Side-chain substitutions in a minibinder against an actinomycete ribosome-associated protein

The target was a ribosome-associated protein from Actinomycetes.

Target sequence: MAMFGRRRKESQSAGPVPVDVPIRDESIRLGQFLKLANLVDSGAEAKPVIADGLVKVNGEVDTRRGRQLHVGDVVELQGQAARVAHGDVPDNLPW

Starting binder sequence: SNLWKIRLRKVLKQAKKQFKKFKEALEKGAEDEALDAEDFLIELLIRAAKILKKNDKGKLEEFSELYIEAYYKNFSVETLEAMIEFLKEVVQ

The two are predicted to dock like this:
């Protein structure tokens, strides 16, 4: 009974529900997507969180800021998740 | 009256330097250098927009449209260049 529950990886059953974040292009780099999805405030924040292994792409840690993401990819940071989606980018300007 | 253009010229000088670094890093495949230069360049372009916000709403509106296009195209070399060229015109 409990043995099957322990064999299953926690990430499969406990993952946060991703929020869809649209891109217009075919891909986006991981560091830019963290900013676009408001998972970080700036590229200066994105660099250390990625390098320190705090970011997962499709359930696996990825330390490459330049990792190309495509529609359907899911990024997790600190209990929040975002999915790359197809669509128009929101009009929120940083000024 | 022209003090804000002096400030904008200083920001633009830094932005042109980072854009050159970005392009050179891309050419030689230095991914981390390119990402660092791109991040700093985008920050400088945002700083330029804040100067325009305080001083020239018409130019801010035009710059904002260029930023939105760059955002949609994942800040391609072409779209970053368009923003820098616009700022060059503004500070003249």
């Amino acid at each position: 009974m409990a043995m099957f529950g322990r064999r299953r990886k926690e990430s499969q059953s406990a993952g946060p529900v991703p929020v869809d974040v649209p891109i217009r292009d075919e891909s986006i780099r991981l560091g830019q997507f963290l900013k676009l999805a408001n998972l970080v405030d700036s590229g200066a924040e994105a660099k250390p969180v990625i390098a320190d292994g705090l970011v997962k792409v499709n359930g696996e840690v990825d330390t490459r800021r330049g990792r190309q993401l495509h529609v359907g990819d899911v990024v997790e940071l600190q209990g929040q998740a975002a999915r790359v989606a197809h669509g128009d980018v929101p009009d929120n300007l940083p000024w | 009256s022209n003090l804000w253009k002096i400030r904008l010229r200083k920001v633009l000088k830094q932005a042109k330097k980072q854009f050159k670094k970005f392009k050179e890093a891309l050419e030689k495949g230095a991914e981390d250098e390119a990402l660092d230069a791109e991040d700093f360049l985008i920050e400088l372009l945002i700083r330029a927009a804040k100067i325009l916000k305080k001083n020239d709403k018409g130019k801010l509106e035009e710059f904002s449209e260029l930023y939105i296009e760059a955002y949609y195209k994942n800040f391609s070399v072409e779209t970053l260049e368009a923003m820098i060229e616009f700022l060059k015109e503004v500070v003249q």

Every structure and outcome described here reflects a computational prediction of the interface, not a laboratory measurement.

1. Where D39->G/Y72->S was introduced, the binder's predicted affinity fell, and the starting design remained the running best. Binder D39, on helix 2, had formed salt bridges with target K35 and R65, while Y72, on helix 3, had rested against target R24. The variant could not be placed reliably on the target. Losing the carboxylate, losing the aromatic ring and loosening the helix with glycine were all plausible causes.

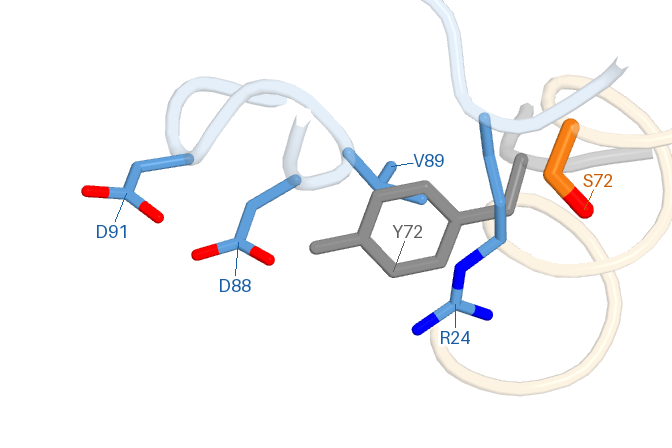
Binder Y72->S beside target R24, D88, V89 and D91, with the old side chain in gray, the new one in orange and the target residues in blue. Dashes in these pictures mark polar contacts in a single prediction; the description keeps to bonds found in a majority of the models.

2. The effect of L35->E/S64->K/L66->K/Y72->R was to lower predicted affinity, and the design was set aside. Binder L35 had lain against target R65, S64 had hydrogen-bonded to target W95, and L66 had made no lasting contact. No dependable binding mode emerged. Arginine at binder position 72 may have been repelled by target R24, and a long lysine may have been a poor replacement for the small serine.

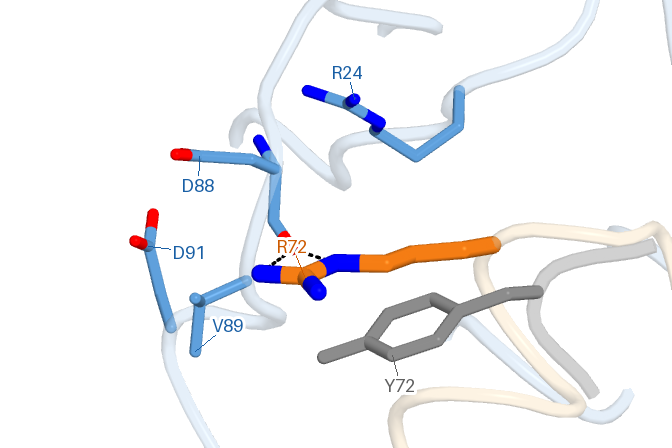
Binder Y72->R with target R24, D88, V89 and D91.

3. Upon L35->D/E38->G/L60->M/Y72->Q, the complex was predicted to form less readily, so the starting design was again retained. The original side chains had met target R65, R29, W95 and R24, respectively, with binder E38 forming a salt bridge. The new arrangement was uncertain. Aspartate probably offered target R65 less packing surface than leucine, and glycine had no side chain to reach target R29, but the individual effects could not be separated.

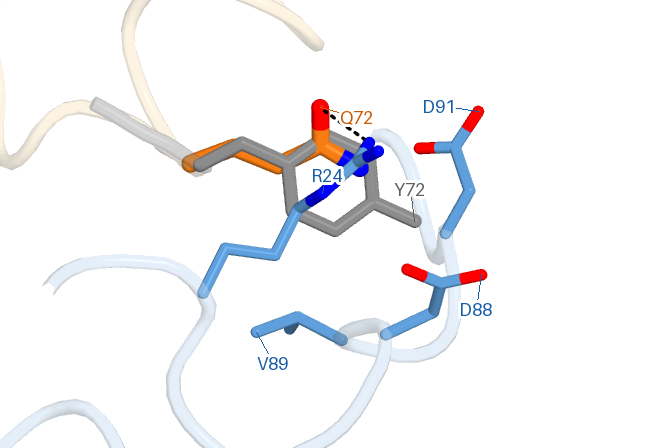
Binder Y72->Q near target R24, D88, V89 and D91.

4. Following E31->H/D36->V/I46->P/N74->M, the binder was expected to hold the target less tightly, and none of the substitutions was kept. Binder E31 and N74 had only grazed the target, whereas D36 had paired with target K47 and R65, and I46 had packed against target P94 and W95. The model found no convincing placement. Likely liabilities were the loss of an acid facing basic residues and the presence of proline, which lacks a backbone hydrogen-bond donor, within helix 2.

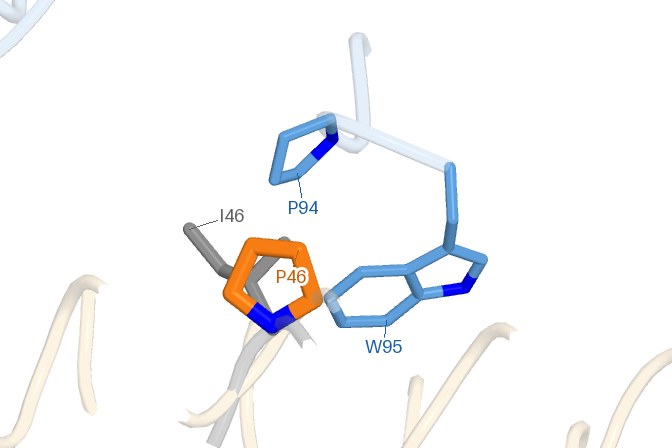
Binder I46->P beside target P94 and W95, with the variant superimposed on the earlier design's pose.

5. Judged against the running best, D32->E/L35->W/Y72->E/N74->Q conferred improved predicted binding, and this design took its place. Binder E32 preserved the salt bridge and backbone hydrogen bond to target R65. Where leucine had covered target R65 alone, the broad ring of binder W35 also reached target R29 and G66. Binder E72 added a salt bridge to the existing contact with target R24 and packed against target V89. In the binder's loop, the longer Q74 turned glancing contacts into a hydrogen bond to the backbone of target S27, packing against target I28 and a backbone hydrogen bond to target Q32. Any of these gains could have contributed.

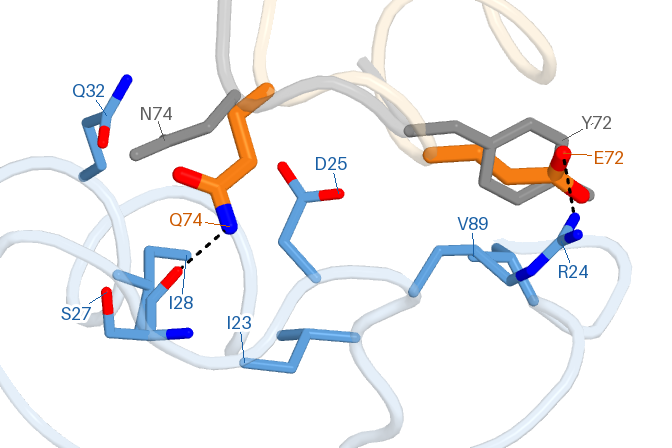
Binder N74->Q/Y72->E among target R24, D25, S27, I28, Q32 and V89.

6. The modelled interaction between the target and the E32->D/W35->L variant suffered, so binder E32 and W35 were retained. This design restored both helix 2 positions to their starting residues. Binder D32 made the same kinds of bond to target R65 as glutamate had, while L35 touched target R29 and R65 but did not reach G66. The pair evidently mattered, and the contacts pointed to tryptophan's larger surface, although neither substitution was tested alone.

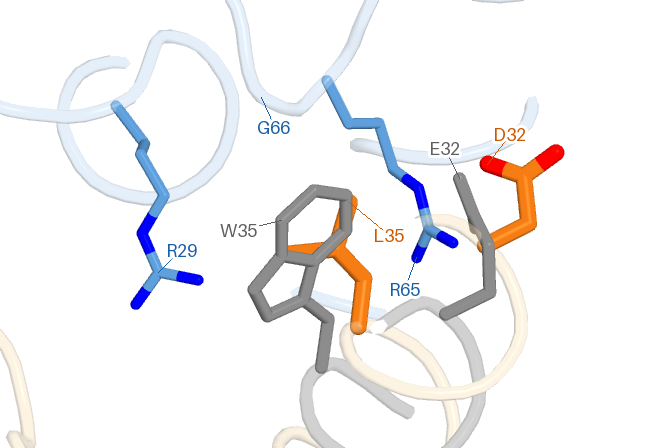
Binder W35->L/E32->D with target R29, R65 and G66.

7. Where D36->I/I46->F/F63->E/F75->V was made, predicted affinity dropped sharply, and the running best stood. Binder D36 had bridged target K47 and R65, I46 and F63 had both lain against target W95, and loop residue F75 had touched target L36. The variant adopted no well-defined pose. It may have been harmed in separate places, with an acid removed from the target's basic patch and both extra bulk and a charge placed beside the target's terminal tryptophan.

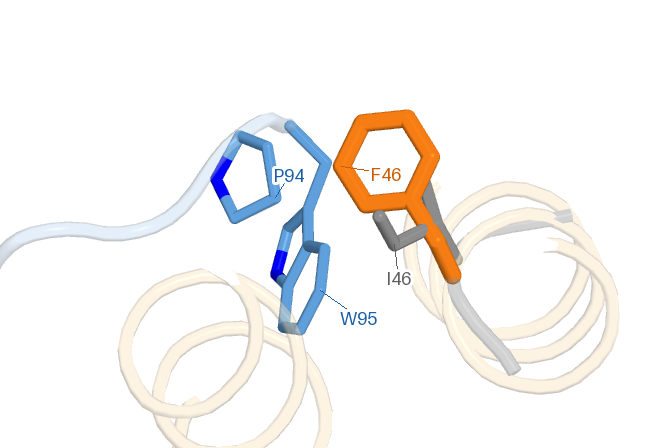
Binder I46->F near target P94 and W95, with the variant overlaid on the earlier design's pose.

8. The effect of E38->Q/Y71->Q was to raise predicted affinity greatly, and both substitutions were carried forward. Binder E38 had formed a salt bridge with target R29 and a hydrogen bond with target Q32; the neutral Q38 simply hydrogen-bonded to R29. On helix 3, binder Q71 kept tyrosine's packing against target L36 and V89, but exchanged hydrogen bonds to target N92 and the L36 backbone for one to the backbone of target P90. Binder S64 also gained packing against target W95. A slimmer side chain at position 71 may have let the target's C-terminal tail settle more comfortably, although the contacts did not fully explain so large a gain.

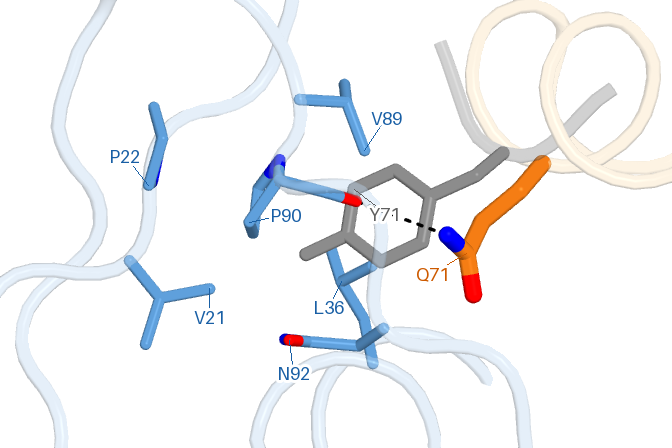
Binder Y71->Q with target L36, V89, P90 and N92.

9. Upon E43->D/I46->T, the complex was predicted to form about as readily as before, and the running best was unchanged. Binder position 43 only skimmed target S42 and G43 with either acid, with aspartate also brushing target A44. Binder T46 kept the contact with target P94 but lost that with W95. Threonine is branched like isoleucine, and its packing against the proline appeared to be sufficient.

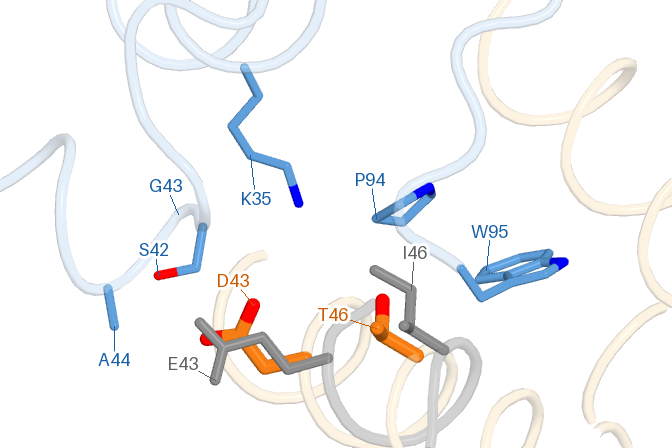
Binder I46->T/E43->D near target S42, G43, A44, P94 and W95.

10. Following Q71->N/E72->D/A82->P/E85->D, the binder was modelled as binding less tightly, and the design was dropped. Shorter by a methylene group, binder N71 lost the hydrogen bond to target P90 and scarcely reached target L36 and V89. Binder D72 kept the salt bridge to target R24 but no longer packed against V89. Insufficient reach was therefore a reasonable explanation. Binder positions 82 and 85 made no persistent target contact, though proline could have distorted helix 4.

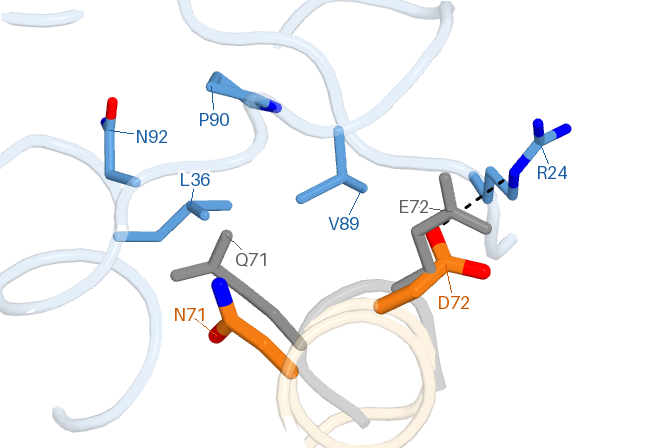
Binder E72->D/Q71->N with target R24, L36, V89, P90 and N92.

11. Judged against the running best, W35->Q/Y67->L conferred greatly diminished predicted binding and was not adopted. Binder W35 had covered target R29, R65 and G66, and Y67, on helix 3, had lain across target L93, P94 and W95. No reliable complex was obtained once both rings were gone. Flat aromatic faces pack well against arginine and proline, and the smaller replacements probably could not supply the same surface.

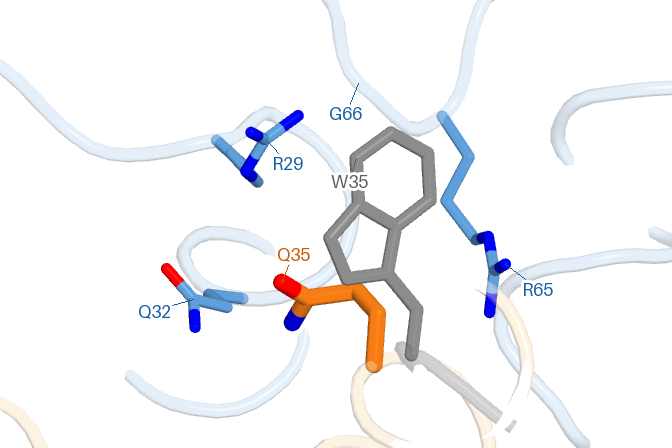
Binder W35->Q beside target R29, Q32, R65 and G66.

12. The computed interaction between the target and the I46->W/K50->I variant suffered severely, leaving the running best in place. Binder I46 had packed against target P94 and W95, which K50 had only brushed. Although both substitutions offered hydrophobic side chains to this tail, the model could not settle on a pose. Crowding at position 46 would agree with design 7, which carried phenylalanine there, but a cost from losing the lysine could not be excluded.

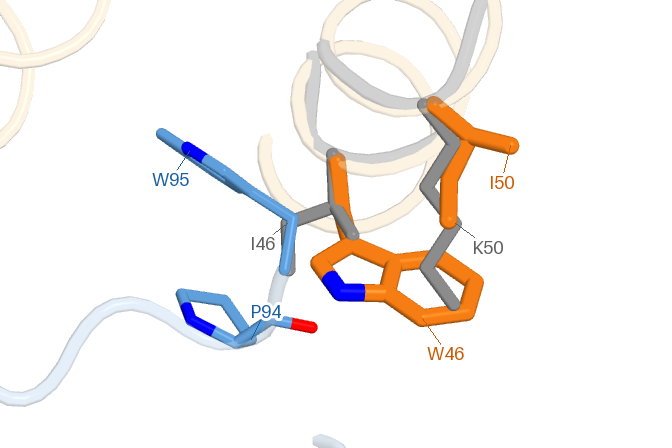
Binder I46->W/K50->I with target P94 and W95, the variant being superimposed on the earlier design's pose.

13. Where E32->D/E43->R/Y67->P was introduced, predicted affinity fell steeply, and the design was discarded. Its placement on the target was unresolved. Aspartate at binder position 32 had engaged target R65 in earlier designs, and binder E43 had been peripheral, although reversing its charge may have mattered. The strongest suspect was proline at position 67, which removed the ring lying on target L93, P94 and W95 and probably disrupted helix 3.

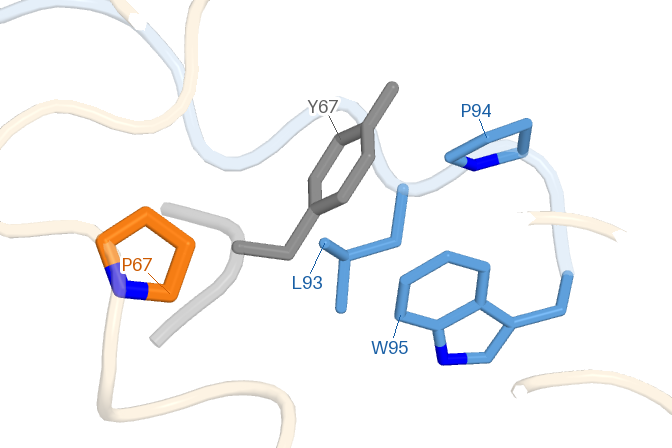
Binder Y67->P near target L93, P94 and W95, with the variant laid over the earlier design's pose.

14. The effect of E43->D/I46->T/A49->G was to raise predicted affinity, and this design became the running best. Binder D43 stayed peripheral and T46 packed against target P94, as in design 9. Because that pair alone had been neutral, the gain could be assigned to A49->G, at least in their company. Alanine had pressed against target W95, whereas glycine hardly met it. Meanwhile, binder S64 shifted its packing from target W95 to L93, and binder Q38 gained a hydrogen bond to target Q32. Removing the methyl group may have given the target's tail room to seat better.

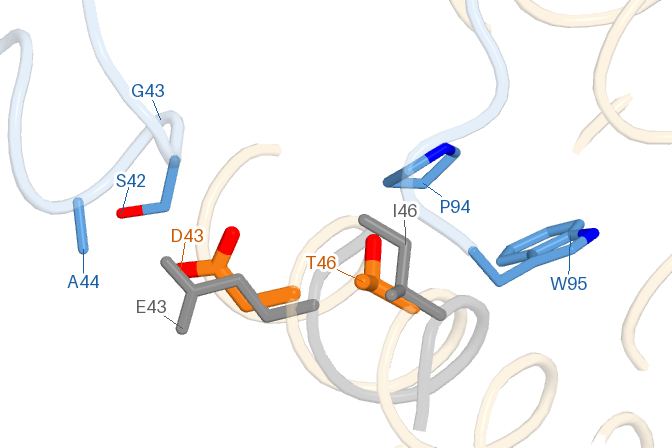
Binder E43->D/I46->T with target S42, G43, A44, P94 and W95.

15. Upon E32->W/F75->W, the complex was predicted to form far less readily, and neither substitution was kept. Binder E32 had held target R65 through a salt bridge and a backbone hydrogen bond, while F75 by now had no stable target contact. The variant gave no trustworthy pose. Tryptophan could not replace the charge pairing at position 32, and the larger ring at position 75 may also have disturbed the binder's loop.

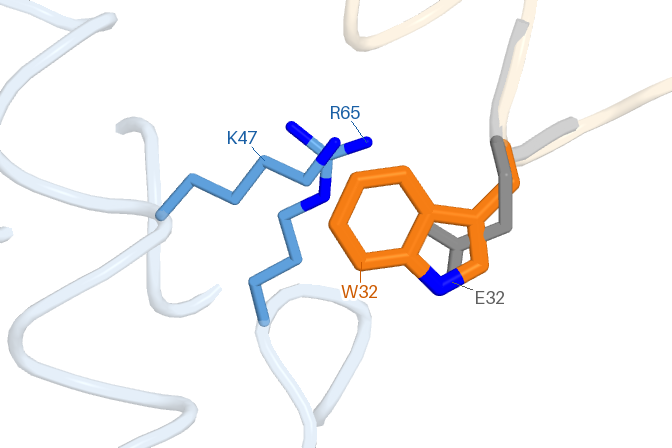
Binder E32->W beside target K47 and R65, with the variant overlaid on the earlier design's pose.

16. Following T46->I/F63->L/S64->D/Q71->N, the binder was expected to bind less tightly than the running best, which was retained. Binder I46 still met target P94, L63 still met target W95, and D64 preserved serine's contacts with target L93 and W95. Binder K50 and K53 even gained interactions with that tryptophan. The clearest loss was at binder N71, which gave up the hydrogen bond to the backbone of target P90 and the firm packing against target L36. This echoed design 10, although asparagine was never tested alone.

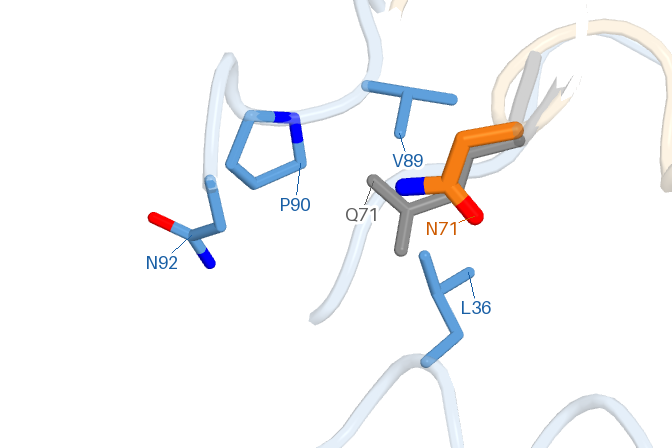
Binder Q71->N with target L36, V89, P90 and N92.

The best design overall was design 14, which had a confidently modelled interface and far better predicted binding than the starting design. It combined the substitutions of designs 5, 8 and 14: D32->E/L35->W/E38->Q/E43->D/I46->T/A49->G/Y71->Q/Y72->E/N74->Q.

Final binder sequence: SNLWKIRLRKVLKQAKKQFKKFKEALEKGAEEEAWDAQDFLIDLLTRAGKILKKNDKGKLEEFSELYIEAQEKQFSVETLEAMIEFLKEVVQ

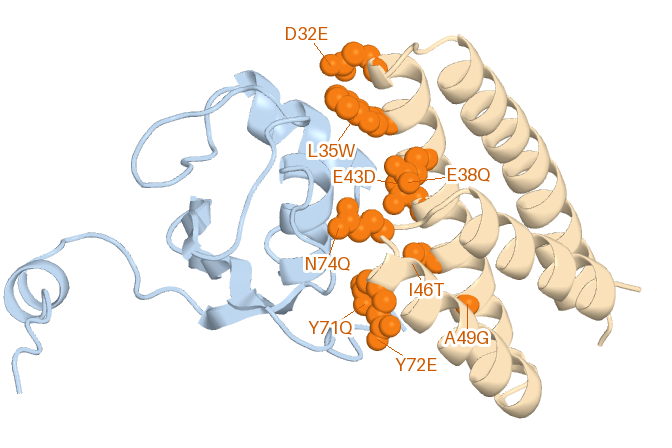
The whole final complex, with the target in pale blue, the binder in pale orange and the side chains that differ from the starting design as orange spheres.

Against the target's basic patch, the predictions favored acids around a broad aromatic residue on helix 2. Binder E32, D36 and D39 all paired with target R65, and D36 also with target K47. Binder W35 covered target R29, R65 and G66, while a neutral glutamine at position 38 sufficed to hydrogen-bond to target R29 and Q32.

For the target's C-terminal tail, they favored a largely hydrophobic surface with room to spare. Binder K53, L60, F63 and Y67 surrounded target W95, S64 hydrogen-bonded to it, and Y67 and I68 supported target L93. On helix 2, the preferred combination was a modest threonine at position 46 with glycine at 49. Near the end of helix 3, the predictions favored polar side chains with sufficient reach: binder Q71 for the backbone of target P90, E72 for target R24 and V89, and Q74 for target D25, S27 and I28.

The features to avoid were inferred from designs with several substitutions and were therefore less certain. Predicted binding was poorer in designs that removed the acids facing target R65, replaced the aromatic residues at binder positions 35, 63 or 67, put a large ring at 46, shortened Q71 to asparagine, set a positive charge opposite target R24, or placed proline within a helix.